Designing a minibinder against a Bacillaceae DUF4274 protein

The site on this DUF4274 domain-containing protein from Bacillaceae posed a problem of mixed chemistry. Aromatic rings, asparagines and opposite charges lay close together on helices and loops. A partner had to cover the greasy surfaces without stranding polar groups, and approach one charge without being repelled by its neighbor.

The target sequence was: MDKQNINVLEQLLYYTDKINILSHLSKMDNPLMLHFFAANYNWNNGFDIPMAILENKTCDFGTGLLMFHYADGFRMLENPNGGTDHSLEHWGYFLNKVYHKLVNKEFKSQKISFDPGLTKVQRYKLQKINPDLPELLISQSPGVVVDIPAI

The starting minibinder, 90 residues long, was: DPDKVTFEVGGAKLTFDDKGHVKSNRALSREEKLEIVEQIQDKDGDFFDIDIDELEKLSDKEFDKEVEEFLDEAKEYYKDELRKKKKKLQ

Predicted starting complex, target first:
């Protein structure tokens, strides 16, 4: 990825207010830029920006999978009977949206591979607790493996 | 890493750097956010003075707002501290 695109991502991630970030993301038509933004996003800054990435028509399946895990989707899978311990307006709402899009394959492309990176122990324990979990959520997604820049 | 300060809970990491950036490898739960705030205050309690017991009582919305404000202060503090530390080593 070229230096100019890295500079654009740095400005959006760290030096741009939320309204302008959302405006830029809605117009972004580069799936790799969306992927790199999501990977470098501080996932404790709320889910409005992640939701905008998810709703962008060029968002790749691999980016959806990245966001599921960076939003702490593993905790959702560990607690299949999860109650009201999660914020329904924040974490739970976003996570359910991305879960449904992944499971129902509602992305228009699968060009960027993302590997959730679960260990054998994590996979074993998770499958024991949640035997009906969709395997695609814990497997490497299709596409080209990319080097995610540290921004 | 001399350019970063990292706090860790349950496999999640929150990292502050000398540019004032905050990174996390995943979203933190409410309990994990509370533990991170406690770790920051334990490390630098001369500067940070949040009431953990009162924070724990807040609604999810108020909690997230207070933690966001706390972390906004922390990022500036660690940016300055890391830059001071680099000058002393040079």
């Amino acid at each position: 990825m070229d230096k100019q695109n890295i500079n654009v991502l740095e400005q959006l991630l760290y030096y741009t207010d939320k309204i302008n970030i959302l405006s830029h993301l809605s117009k972004m038509d580069n799936p790799l830029m969306l992927h790199f933004f999501a990977a470098n996003y501080n996932w404790n800054n709320g889910f409005d920006i992640p939701m905008a990435i998810l709703e962008n028509k060029t968002c790749d399946f691999g980016t959806g999978l990245l966001m599921f895990h960076y939003a702490d989707g593993f905790r959702m899978l560990e607690n299949p009977n999860g109650g009201t311990d999660h914020s329904l307006e924040h974490w739970g709402y976003f996570l359910n949206k991305v879960y449904h899009k992944l499971v129902n394959k509602e992305f228009k492309s699968q060009k960027i591979s993302f590997d959730p990176g679960l260990t054998k122990v994590q996979r074993y324990k998770l499958q024991k607790i949640n035997p009906d979990l969709p395997e695609l959520l814990i497997s490497q997604s299709p596409g080209v493996v990319v080097d995610i820049p540290a921004i | 890493d001399p350019d970063k300060v990292t706090f860790e809970v349950g496999g999640a990491k929150l990292t502050f750097d000398d540019k004032g950036h905050v990174k996390s490898n995943r979203a933190l739960s409410r309990e994990e956010k509370l533990e991170i705030v406690e770790q920051i205050q334990d490390k630098d309690g001369d500067f940070f003075d949040i009431d953990i017991d009162e924070l724990e009582k807040l609604s999810d919305k108020e909690f997230d707002k207070e933690v966001e404000e706390f972390l906004d202060e922390a990022k500036e503090y660690y940016k300055d501290e890391l830059r001071k530390k680099k000058k002393k080593l040079q």

The structures and binding effects described here were all computed, and however plausible, none was measured.

At the outset, the binder's third strand lay along target Y14, Y15, N40 and N44. The following loop met target W43, Y70, A71 and D72, and the first helix reached target R75. Mutations were always in the binder, and each design was compared with the best so far, the working design.

The first design was L14->M/A27->L. Binder L14 grazed target N42 and N44, while A27 rested against target W43 and A71, with a backbone hydrogen bond to Y70. The pair was predicted to be neutral and was not kept. Leucine preserved that bond and reached target F47, D72 and W91, but no longer touched W43. There seemed to be room for a larger side chain, without evident reward.

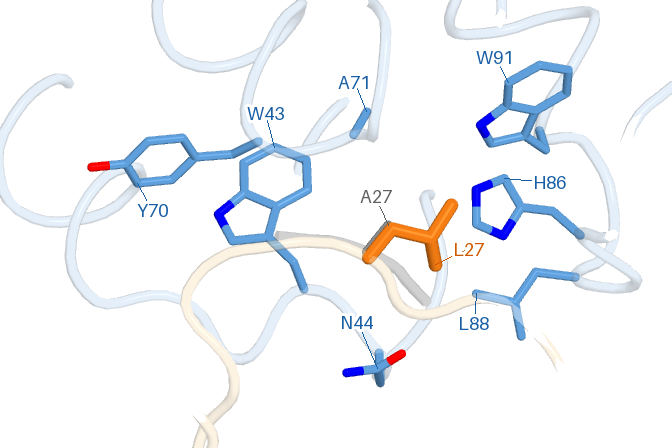
A27->L near target W43, Y70, A71 and W91, with the old side chain gray, the new one orange and target residues blue. Throughout, dashed lines are the polar contacts of just the one model drawn; the description keeps to bonds found in a majority of the models.

Next came R26->M. This loop arginine lay against target Y70 and formed a salt bridge with D72, but also sat near the positive R75. Predicted binding was stronger, and this became the working design. Methionine packed against target D72, while the backbone of binder V22 and S24 gained hydrogen bonds to target N42, and K23 bonded to Y14. Removing the repulsion probably outweighed losing the salt bridge, and may have let the strand settle.

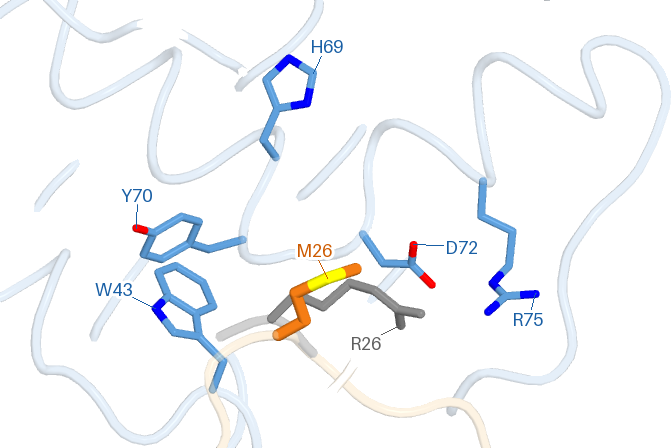
R26->M beside target Y70, D72 and R75.

In K23->L/L28->M, the strand lysine had hydrogen-bonded to target Y14, N40 and the backbone of I151, and the loop leucine's backbone to target H86. The modelled interface deteriorated sharply. L23 merely packed on target N40, M28 lay against N44, and the strand's backbone bonds to N42 vanished. A hydrocarbon cannot replace lysine's hydrogen-bonding tip, a plausible explanation, although M28 may have contributed.

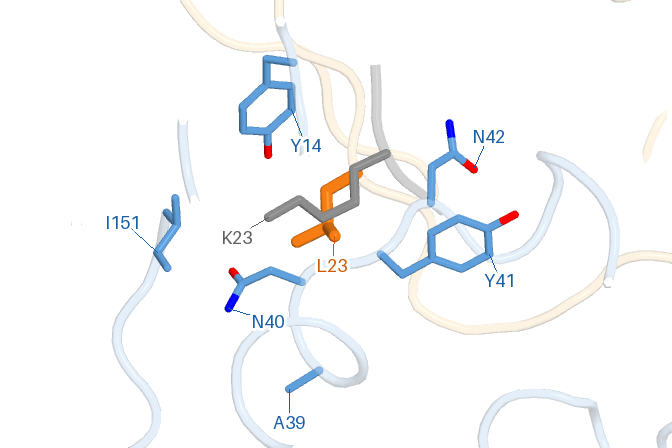
K23->L among target Y14, N40, N42 and I151.

D1->S/M26->R changed a terminal residue with no lasting target contact and the methionine resting on target D72. This design was predicted to bind worse. S1 stayed uninvolved, while arginine recovered both its salt bridge and its proximity to target R75, and the strand lost its backbone bonds to N42. That mirror image supported the case against a positive charge here.

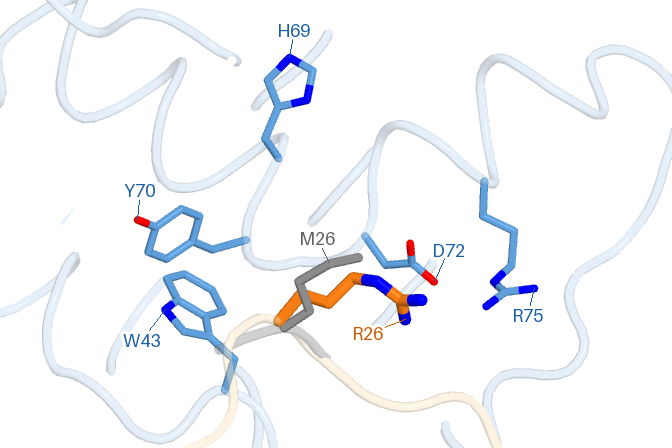
M26->R near target Y70, D72 and R75.

V22->Q/L28->H replaced residues that bonded through their backbones, to target N42 and H86 respectively. Predicted binding was weaker. Glutamine added a hydrogen bond to target N42 and histidine to N44, but binder K23 lost its bond to target Y14, and S24 its backbone bond to N42. The new polar contacts may have come at the expense of better placed ones.

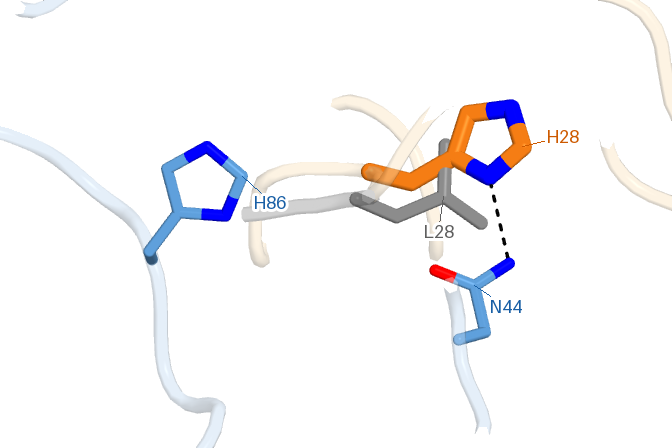
L28->H beside target N44 and H86.

L28->R/E32->A changed the same leucine, backbone-bonded to target H86, and a helix glutamate that paired with target R75 while lying near D72. The pair was predicted to destabilize the complex severely. No reliable binding arrangement emerged, so contacts could not explain the result. Adding a positive charge and removing a negative one near target R75 may have been costly.

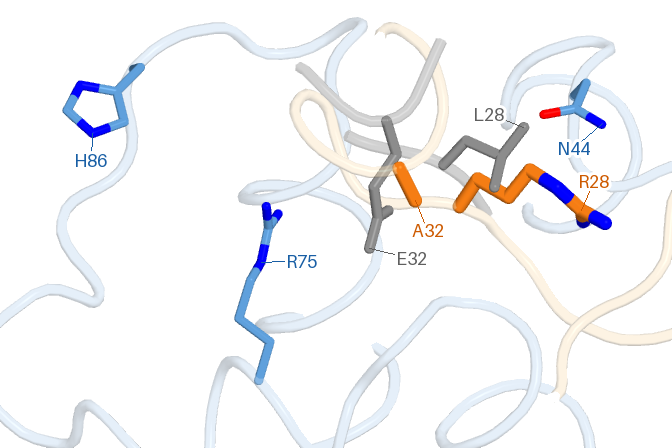
L28->R/E32->A with target N44, R75 and H86.

H21->V tested a strand histidine that packed on target Y14 and hydrogen-bonded to Y15. The design was predicted to bind far worse. Valine still touched Y14 but lost the bond to Y15. This lone mutation suggested that the tyrosines needed a flat, polar ring more than a short, branched hydrocarbon.

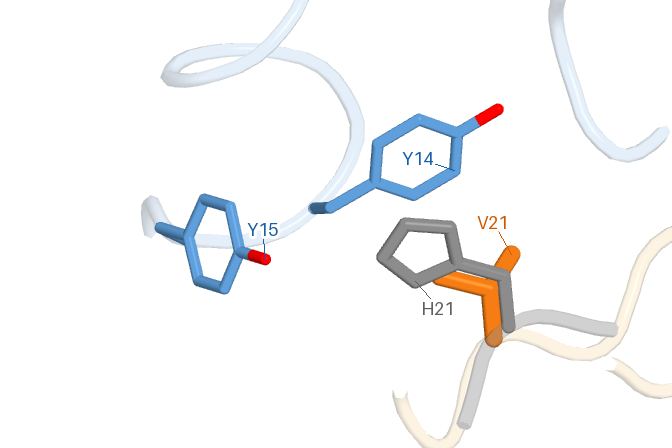
H21->V against target Y14 and Y15.

In L14->K/L71->F, binder L14, in the second strand, had no persistent target contact, and L71, in the third helix, only brushed target N44. The combination was predicted to be strongly deleterious, and the binder could not be placed with confidence. Both leucines may have served the binder's own core, where a lysine would be especially unwelcome.

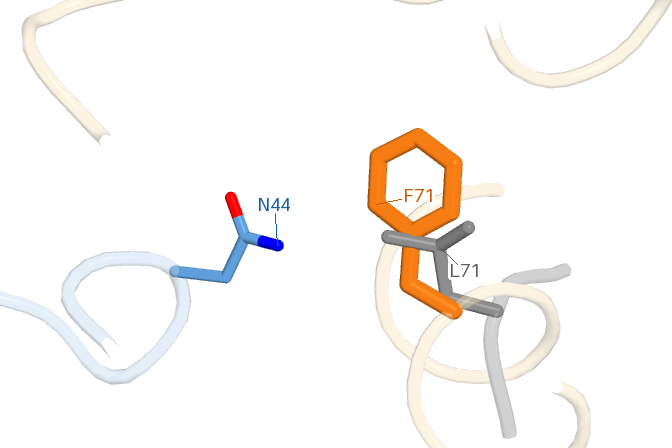
L71->F near target N44.

V22->Y/E32->D changed the valine backbone-bonded to target N42 and the glutamate lying between target R75 and D72. The modelled interface improved, and both mutations entered the working design. Tyrosine retained the backbone bond, and binder H21 now packed on target Y15. The shorter aspartate kept the salt bridge without the close approach to D72, perhaps a better balance of charges, though this pair alone could not assign credit.

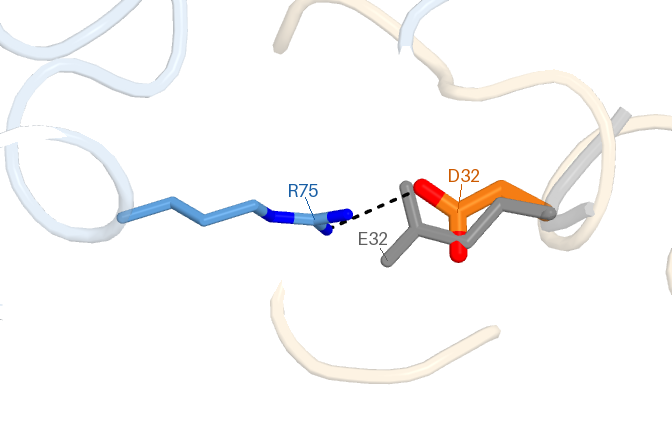
E32->D facing target R75.

A12->K/S24->A involved a second-strand alanine with no regular target partner and a serine whose backbone bonded to target N42 and W43. The design was predicted to bind better and became the working design. K12 formed a salt bridge with target D72, while A24 kept the backbone bonds and packed on N44. Lysine apparently reached the acid from a better position than R26 had, though alanine's packing might also have helped.

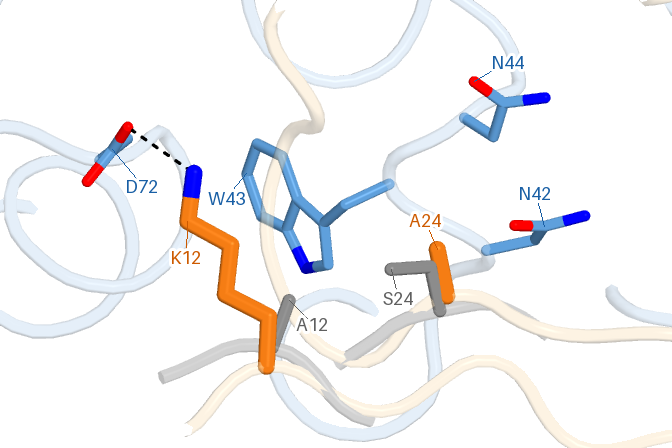
A12->K/S24->A with target N42, W43, N44 and D72.

S29->D altered a loop serine hydrogen-bonded to target R75. Predicted binding was essentially unchanged, so serine stayed. Aspartate made a salt bridge with R75 and touched target W91. The cost of stripping water from a charge may have offset the attraction.

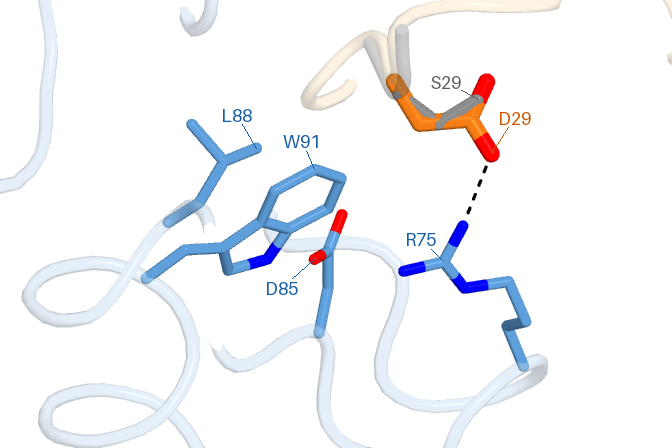
S29->D near target R75 and W91.

I52->V/D64->N paired a second-helix residue lacking steady target contact with a third-helix aspartate resting on target S87. The effect was predicted to be neutral, and neither was adopted. Neither replacement held a lasting contact, suggesting that touching S87 from this position mattered little.

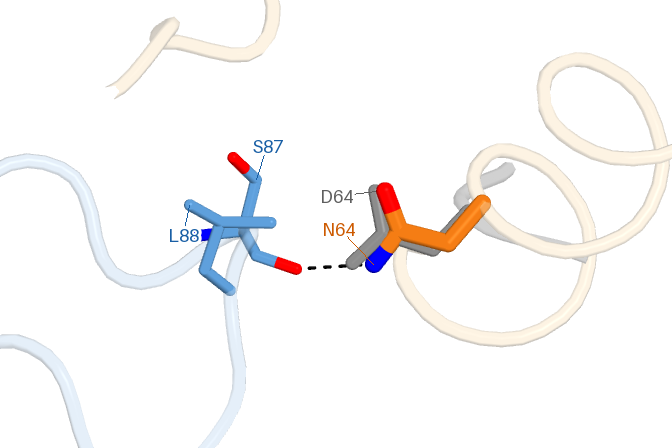
D64->N near target S87 and L88.

Y22->V reverted the tyrosine, which by then hydrogen-bonded to target N44 as well as, through its backbone, N42. The design was predicted to bind about equally well, and tyrosine remained. Valine kept only the backbone bond. The ring thus seemed dispensable, pointing to D32 as the likelier source of their earlier joint gain.

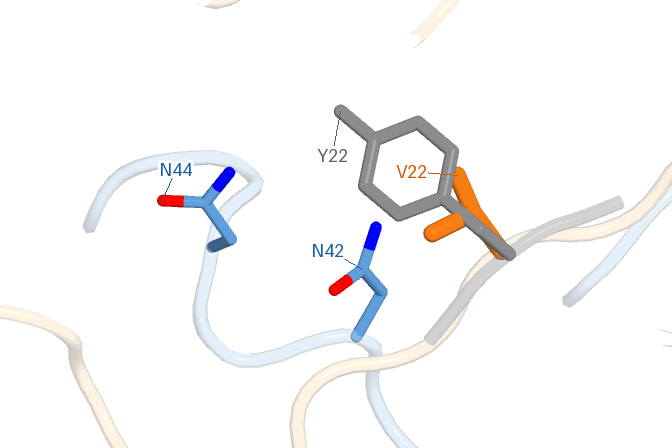
Y22->V beside target N42 and N44.

S29->D/L71->F revisited the serine bonded to target R75 and the leucine skimming N44. The modelled interface was no better or worse, and the working design stood. Aspartate again paired with target R75, and phenylalanine hardly reached N44. Tolerance of F71 here made K14 the likelier cause of the earlier collapse, although the background had changed.

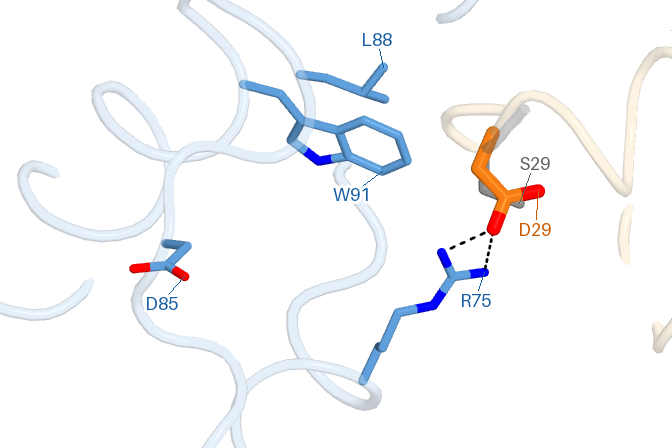
S29->D with target R75, D85, L88 and W91.

In A24->S/R30->E, the alanine had packed on target N44 and backbone-bonded to N42 and W43, while the first-helix arginine only skirted target D85 and S87. The pair was predicted to be neutral and was set aside. Serine kept the backbone bonds but not the packing, and glutamate hydrogen-bonded to target H86. Unless these effects cancelled, K12 probably mattered more than A24 in their earlier gain.

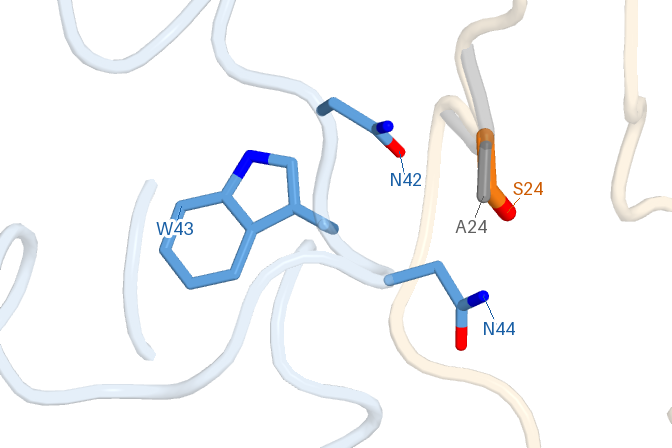
A24->S along target N42, W43 and N44.

S29->Y/K33->Y replaced the serine bonded to target R75 and a first-helix lysine in marginal contact with N44. Predicted binding was much weaker. Y29 pressed against target D72, R75 and W91 without serine's hydrogen bond, and Y33 packed on and bonded to N44. The added contacts did not explain the loss, though bulky rings may have crowded the interface.

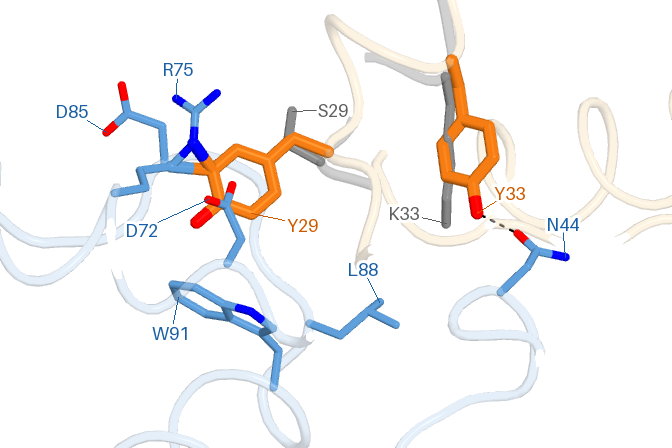
S29->Y/K33->Y among target N44, D72, R75 and W91.

The best design overall carried A12->K/V22->Y/S24->A/R26->M/E32->D and was predicted to bind far better than the start, with a confidently modelled interface.

Its sequence was: DPDKVTFEVGGKKLTFDDKGHYKANMALSREDKLEIVEQIQDKDGDFFDIDIDELEKLSDKEFDKEVEEFLDEAKEYYKDELRKKKKKLQ

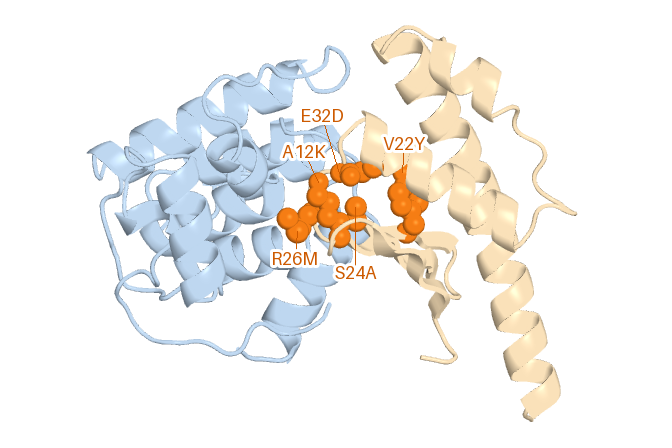
The final complex, with the target pale blue, the binder pale orange and side chains that differ from the start as orange spheres.

The predictions favored a strand with histidine at binder position 21 against target Y14 and Y15, lysine at 23 bonding to Y14 and the backbone of N40 and I151, and backbone bonds from 22 and 24 to target N42 and W43. Valine or tyrosine served at 22, and alanine or serine at 24. In the binder's loop, they favored uncharged methionine at 26, with alanine sufficient at 27 beside target F47, Y70 and A71, and serine or aspartate at 29 facing R75. Lysine at binder position 12 appeared to suit target D72, and aspartate was probably preferable at 32, although in the final model it lay near D72 and lacked its salt bridge to R75.

The predictions argued most clearly against valine at binder position 21 and arginine at 26. On evidence from paired mutations only, they also discouraged leucine at 23, lysine at 14, replacing L28, losing the acid at 32, and placing tyrosines together at 29 and 33.